Mutating a minibinder against a JAB domain-containing protein

The starting design is a 63-residue helical minibinder that rests its second and third helices against a largely helical patch on its target, a JAB domain-containing protein from Planctomycetota.

Target sequence: MSDSSTEHDAARPSGDQREWCWVLVGSRRGRVWYMRRLRRSVGRATNVEFDGLSVLEREERRGDVVGFFHTHPSSPAAPSQRDVDTMRAWVSAFGKPLLCVIEGVDGLAGYRFDDDRSKGVRLPLVEKFPRGVVIGVEDDAR

Starting binder sequence: MTPEELLKALKAAGASKAYARKQYFKLLFKELRKQKKEDKNFTNNTAPKAVKEAKKLLRELFD

Backbone model:
Amino acid sequence: MSDSSTEHDAARPSGDQREWCWVLVGSRRGRVWYMRRLRRSVGRATNVEFDGLSVLEREERRGDVVGFFHTHPSSPAAPSQRDVDTMRAWVSAFGKPLLCVIEGVDGLAGYRFDDDRSKGVRLPLVEKFPRGVVIGVEDDAR
Amino acid sequence: MTPEELLKALKAAGASKAYARKQYFKLLFKELRKQKKEDKNFTNNTAPKAVKEAKKLLRELFD
Repeated sequence: MSDSSTEHDAARPSGDQREWCWVLVGSRRGRVWYMRRLRRSVGRATNVEFDGLSVLEREERRGDVVGFFHTHPSSPAAPSQRDVDTMRAWVSAFGKPLLCVIEGVDGLAGYRFDDDRSKGVRLPLVEKFPRGVVIGVEDDAR
Repeated sequence: MTPEELLKALKAAGASKAYARKQYFKLLFKELRKQKKEDKNFTNNTAPKAVKEAKKLLRELFD
């Protein structure tokens, strides 16, 4: 409850190189994904542990977890090997595809992880919005 | 009563899938939180595995 990333984002100086993360909630309809950051984030890169049990419970109660969003304060918006390994574990635990959305120094990028062997398939993000909702559309070529 | 015993009892009593699922997962997560606090053998894999098995049992009984 007290781990809102919004409060820390507002207080971060420009020299802070720590990553922040949020759970993404929303839905998938065909090849279109609708997602927003859950303001009650489950973890941060600074001083809080990631609460995986609360994320699993949310999914079982609501079915609306679609992925995770995190920041790369000094690197591009591309998944690191650690990000890949983490997403594979989550996809295996959830039994469904999940998104990895990253805000890096070069902007915002999305990646879809379909199974426990995925390296992340680019998910074009069509709209970044005034109220925190993001829309992603899967490419047919993948 | 374990979550599995509750689920089977609700099936036998004619409960809907939606109601049974809600009660089943409510008890399951209550027990998982208790285990996390009290059981030194609780690892990062415990809850994901339990949830995966719970989904399987729900499908077997109600689908």

From the binder's helix 2, Phe29 lies across target Leu53, Leu56, Glu57 and Glu60, with Phe25 against Glu60 and Leu32 against Leu53. Binder Arg21 forms a salt bridge with target Glu60 and hydrogen-bonds to its backbone, while binder Arg33 touches target Leu53 and pairs with Glu57. From helix 3, Pro48 meets target Leu56 and Ala93, and Lys55 pairs with target Glu60.

All structures and binding changes here are computed, not measured in a laboratory. Each mutant is made from, and compared with, the parent sequence, meaning the best design so far.

1. Problem: Could K55L cost the binder some of its grip on the target? Solution: Yes, the predicted grip loosens, and the mutation is dropped. Leucine cannot make the salt bridge from binder Lys55 to target Glu60, which may matter in this starting interface. The mutant cannot be placed reliably, so its contacts are unknown.

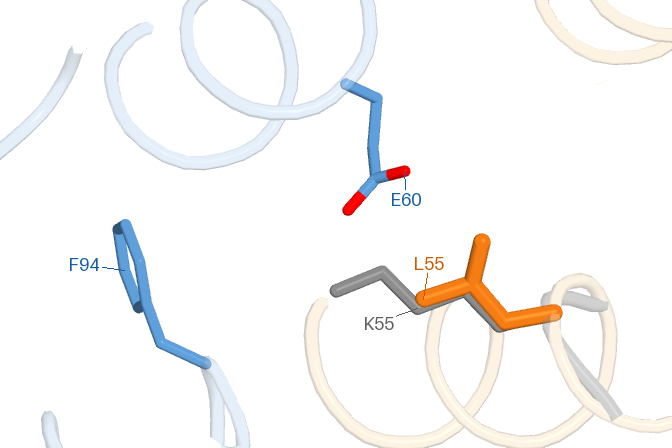
K55L laid onto the earlier design's pose near target Glu60 and Phe94, with the old side chain gray, the new one orange and target residues blue. Only one of the repeated predictions is pictured each time, with dashes for its possible hydrogen bonds; the text goes by what most predictions agree on, which may be fewer bonds.

2. Problem: Is there any binding benefit from D39N, N45D and P48F together? Solution: Yes, a large predicted benefit, and this mutant becomes the parent sequence. Binder Phe48 keeps proline's contacts with target Leu56 and Ala93 and also reaches Ala89 and Trp90, plausibly filling a hydrophobic hollow. Binder positions 39, in a loop, and 45, in helix 3, make no lasting contact before or after. Elsewhere, binder Lys36 gains a salt bridge to target Asp51, binder Asn44 hydrogen-bonds to the backbone of target Phe50 and Gly52, and Lys55 leaves target Glu60. No mutation can be credited alone.

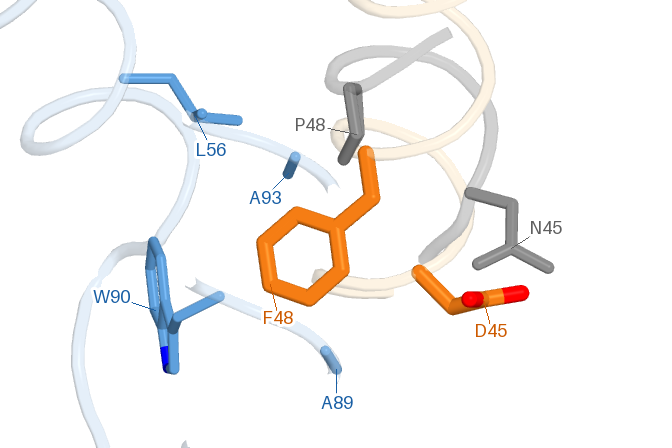
P48F and N45D, with target Leu56, Ala89, Trp90 and Ala93.

3. Problem: What is F42I likely to do to binding? Solution: Likely diminish it, so Phe42 stays. This binder loop residue only grazes target Leu53, and isoleucine makes no lasting contact. So small a loss explains little, although the ring may also support the loop.

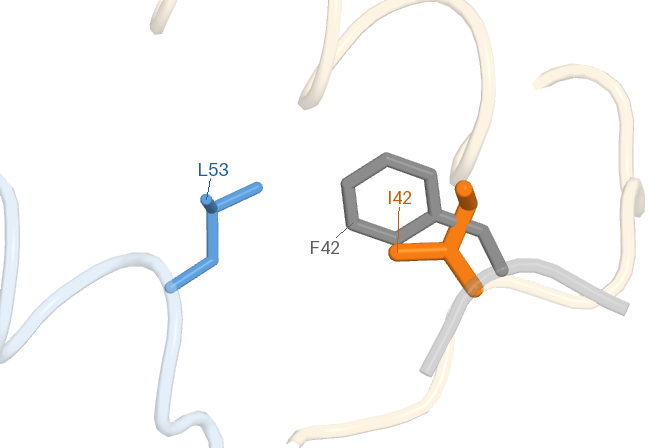
F42I beside target Leu53.

4. Problem: Is the R33K, F48W, K55E mutant a better binder than the parent sequence? Solution: No, it is predicted to be far poorer and is discarded. No dependable pose emerges. Tryptophan may be too bulky for the hollow that binder Phe48 occupies, and glutamate cannot donate the hydrogen bond Lys55 now gives the backbone of target Ala93. Lysine at binder position 33 keeps the charge that pairs with target Glu57. The effects cannot be separated.

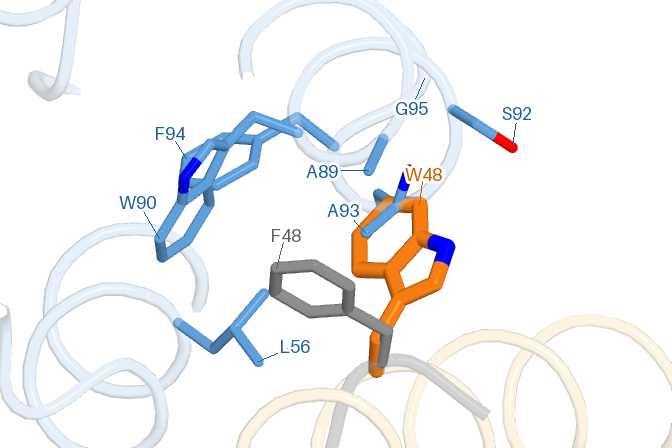
F48W laid onto the earlier design's pose, near target Leu56, Ala89, Trp90 and Ala93.

5. Problem: Is binding gained or reduced with R21H, R33P and K36Y? Solution: Greatly reduced, by prediction, and the parent sequence stands. The mutant has no convincing placement. These helix 2 positions had formed salt bridges with target Glu60, Glu57 and Asp51, respectively. Removing so much positive charge probably suits this acidic surface poorly, and proline may also distort the helix.

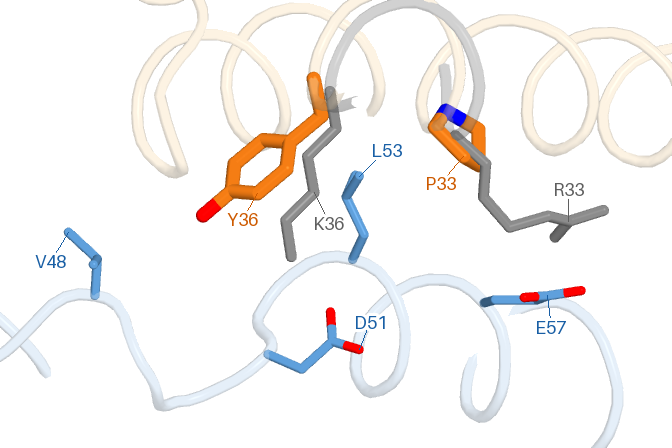
R33P and K36Y, with target Asp51, Leu53 and Glu57.

6. Problem: Could A47I cost the binder some of its grip? Solution: Yes, the modelled grip loosens sharply, so Ala47 stays. This helix 3 alanine merely brushes target Leu53 and Leu56, whereas isoleucine presses on Gly52 and Leu53. Meanwhile, binder Val51 loses target Leu56, and binder Lys52 loses its hydrogen bond to target Ser92. The extra bulk seems to prop the helix away.

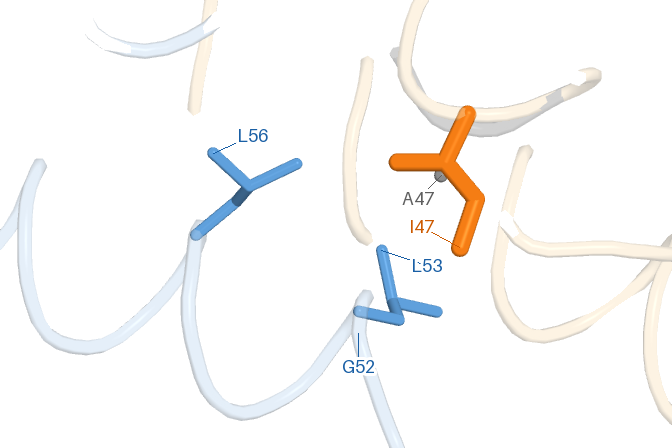
A47I beside target Gly52, Leu53 and Leu56.

7. Problem: Any binding benefit from K36I? Solution: None. It is a large predicted liability and is not kept. Binder position 36 trades its salt bridge with target Asp51 for nonpolar contact with Leu53, and binder Arg33 gains a hydrogen bond to target Ser54. Neither gain apparently replaces the charge pair.

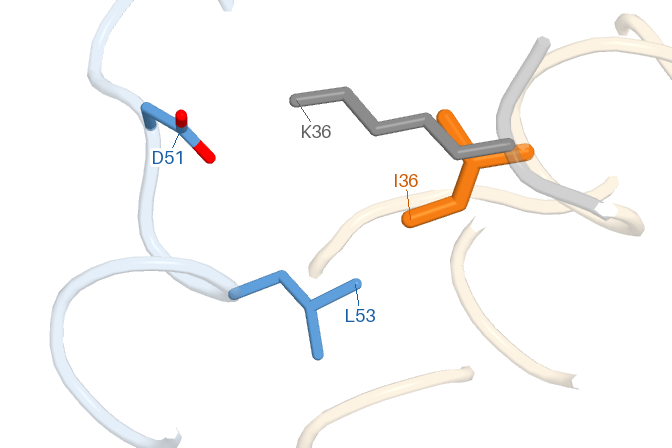
K36I beside target Asp51 and Leu53.

8. Problem: What is F48L likely to do to binding? Solution: Likely enhance it, and this mutant becomes the parent sequence. Binder Leu48 touches target Leu56, Ala89, Trp90 and Ala93, just as phenylalanine does. The contacts alone do not explain the gain, though a smaller, branched side chain may fit the hollow more comfortably.

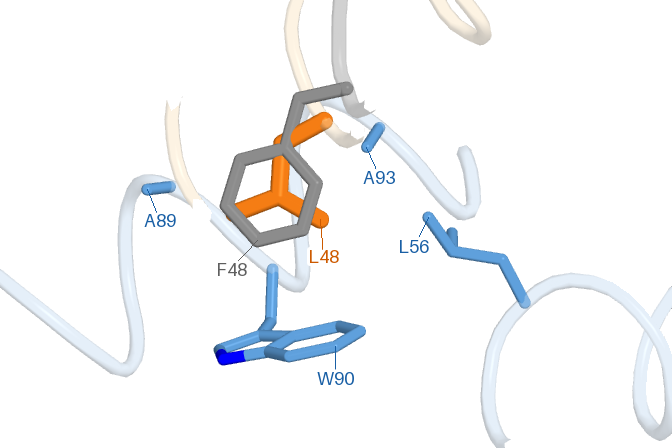
F48L among target Leu56, Ala89, Trp90 and Ala93.

9. Problem: Is the R33K mutant a better binder than the parent sequence? Solution: No, they are predicted to be about on par, and Arg33 is retained. In this parent, binder Arg33 pairs with both target Asp51 and Glu57 while lying against Leu53. Lysine gives up only Asp51, suggesting that this bridge is dispensable at position 33.

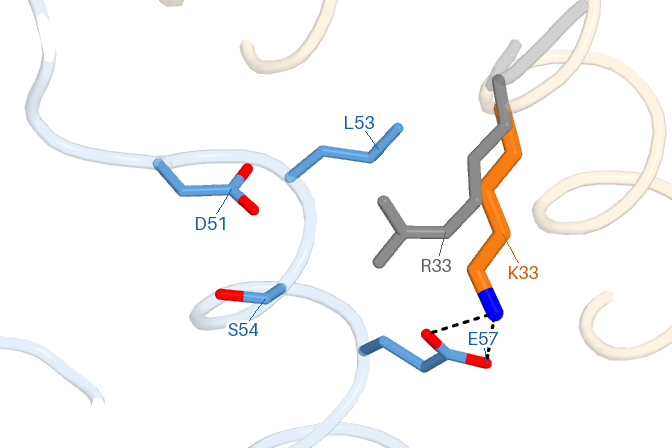
R33K near target Asp51, Leu53, Ser54 and Glu57.

10. Problem: Is binding gained or reduced with F29M, L32D and K55R? Solution: Predicted binding is greatly reduced, and none of them is kept. The mutant's pose is uncertain. Methionine replaces the binder's broad Phe29 ring, and aspartate puts a charge where Leu32 covered the nonpolar target Leu53. Arginine may not reproduce the hydrogen bonds from binder Lys55 to the backbone of target Ala93 and Phe94. Any of these could contribute.

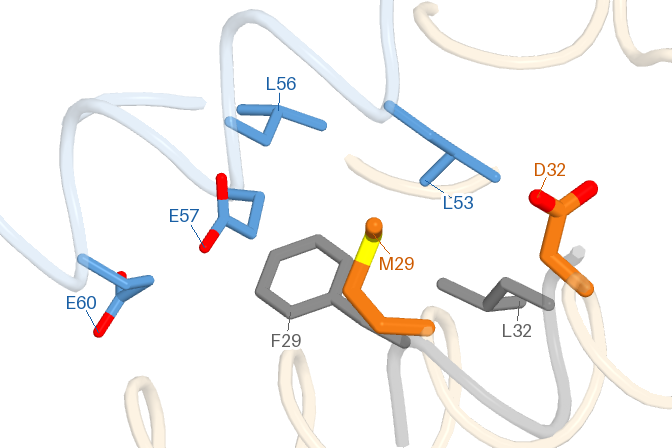
F29M and L32D, with target Leu53, Leu56, Glu57 and Glu60.

11. Problem: Could F25D, K36R and A47I cost the binder some of its grip? Solution: Yes, the computed grip loosens greatly, and the parent sequence stands. Binder Asp25 puts a negative charge beside target Glu60, where phenylalanine had rested, and binder Arg21 loses its bridge there. Binder Arg36 still pairs with target Asp51 but no longer touches Leu53. Binder Ile47, already costly alone, again meets target Gly52 and Leu53, while binder Leu48 loses target Leu56 and Ala93. Repulsion and crowding may both be at work.

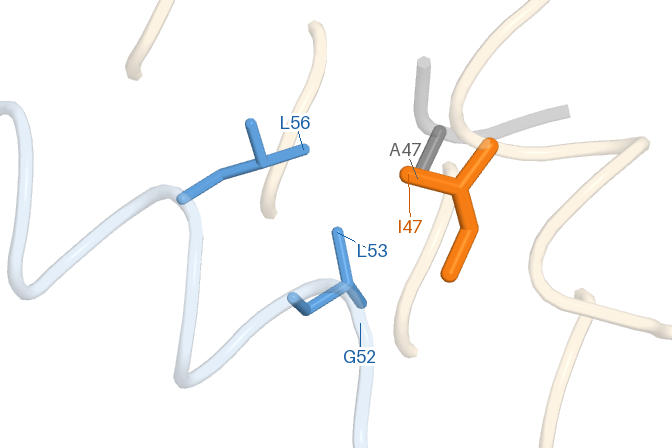
A47I against target Gly52, Leu53 and Leu56.

12. Problem: Any binding benefit from R33H, K52H and K55Y? Solution: None. The set is a predicted liability and is dropped. Binder His33 touches target Leu53 and hydrogen-bonds to Glu57, but arginine's salt bridges are gone. Binder His52 stays with target Ser92, bonding to its backbone. Binder Tyr55 bonds to target Glu60 instead of the Ala93 and Phe94 backbone. Mostly neutral side chains may serve this acidic target less well.

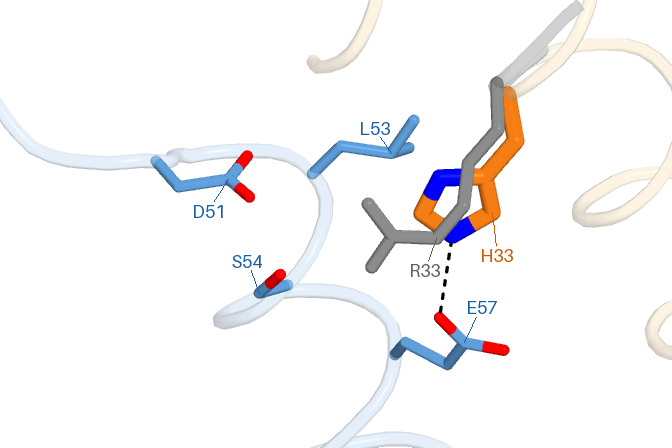
R33H near target Asp51, Leu53, Ser54 and Glu57.

13. Problem: What are R21Q, R33Q and F42Y likely to do to binding? Solution: Likely diminish it, so the parent sequence is unchanged. Binder Gln21 has a hydrogen bond to target Glu60 in place of a salt bridge, and binder Gln33 keeps only the contact with target Leu53. Binder Tyr42 skims Leu53, where phenylalanine now sits more closely. Lost charge pairing is a plausible cause, though not isolated.

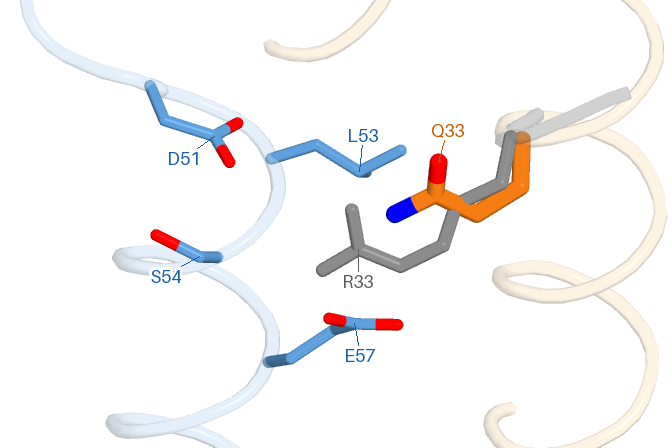
R33Q near target Asp51, Leu53, Ser54 and Glu57.

14. Problem: Is the L32A, K52R, K55L mutant a better binder than the parent sequence? Solution: No, it is expected to be poorer and is set aside. Binder Ala32 still reaches target Leu53, but Phe29 no longer does. Binder Arg52 lies against target Ser92 and Ala93 without lysine's hydrogen bond, and binder Leu55 only brushes Ala93, its backbone bonds gone. A new contact from binder Val51 to target Ala93 apparently fails to compensate.

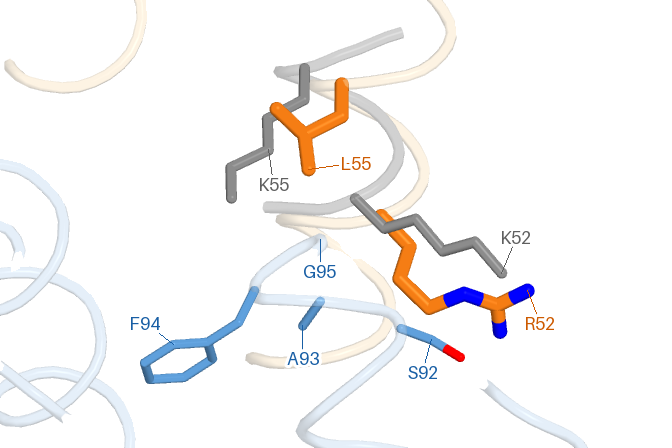
K52R and K55L, with target Ser92, Ala93, Phe94 and Gly95.

15. Problem: Is binding gained or reduced with F29Y, L48Y and K52R? Solution: Greatly reduced in the prediction, and the mutant is discarded. Binder Tyr29 keeps phenylalanine's contacts and adds a hydrogen bond to the backbone of target Leu56. Binder Tyr48 hydrogen-bonds to target Trp90 and reaches Gly52 but loses Ala89, while binder Arg52 again lacks the bond to target Ser92. The contacts do not fully explain the drop, though burying hydroxyl groups can be costly.

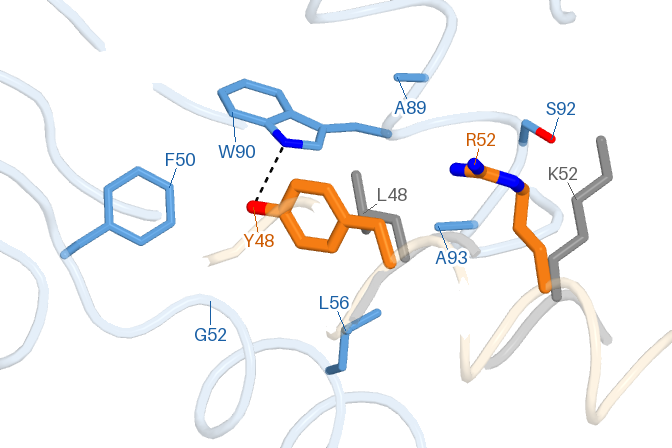
L48Y and K52R, with target Gly52, Leu56, Ala89, Trp90, Ser92 and Ala93.

16. Problem: Could F25Y, L32Y and V51F cost the binder some of its grip? Solution: Yes, the predicted grip loosens, and the parent sequence is kept. The larger side chains retain their target partners, Glu60, Leu53 and Leu56 respectively, but binder Phe29 loses target Glu60. Added bulk may disturb the fit without reaching anything new.

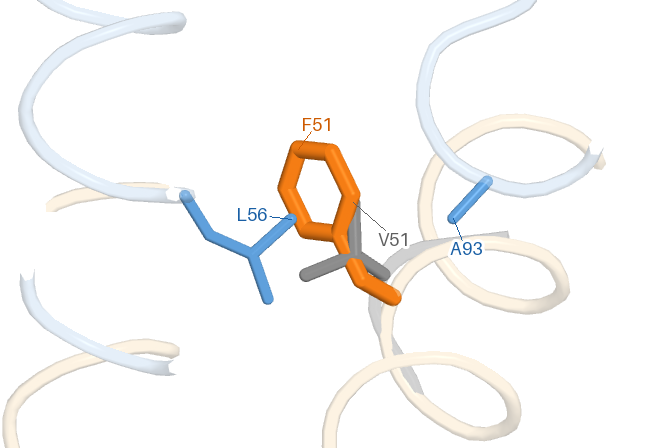
V51F beside target Leu56 and Ala93.

The best design overall is mutant 8, which carries D39N, N45D and P48L relative to the start. It has a confidently modelled interface and is predicted to bind far better than the starting design.

Final binder sequence: MTPEELLKALKAAGASKAYARKQYFKLLFKELRKQKKENKNFTNDTALKAVKEAKKLLRELFD

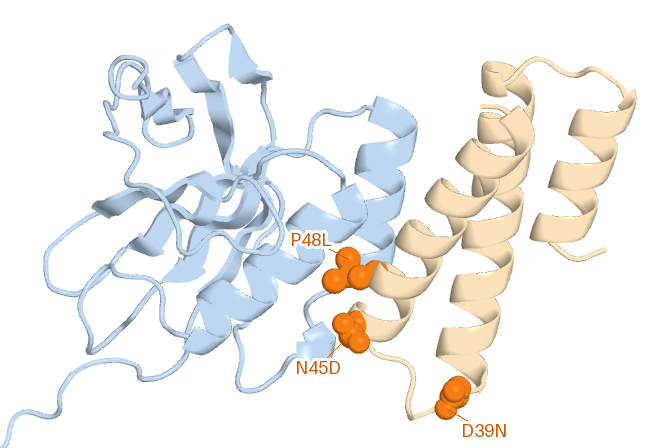
The whole final complex, with the target pale blue, the binder pale orange and side chains that differ from the start as orange spheres.

What does this target want from a binder? The predictions favor a snug nonpolar center. Leucine is the best residue tried at binder position 48, among target Leu56, Ala89, Trp90 and Ala93. Binder Phe29, Leu32, Phe42 and Val51 cover target Leu53 and Leu56, and position 47 does better as a small alanine.

Around that center, the predictions favor positive charge: binder Lys36 for target Asp51, arginine or lysine at position 33 for target Glu57, and Arg21 for target Glu60. Binder Asn44, Lys52 and Lys55 supply hydrogen bonds to target Gly52, Ser92 and the Ala93–Phe94 backbone, respectively. The evidence is firmest at positions 33, 36, 42, 47, 48 and 55, each changed alone.

The predictions disfavor isoleucine at binder positions 36, 42 and 47, and leucine at 55. Less certainly, since these changes come in combinations, they argue against tryptophan or tyrosine at 48, acidic residues facing target Leu53 or Glu60, and stripping positive charge from helix 2.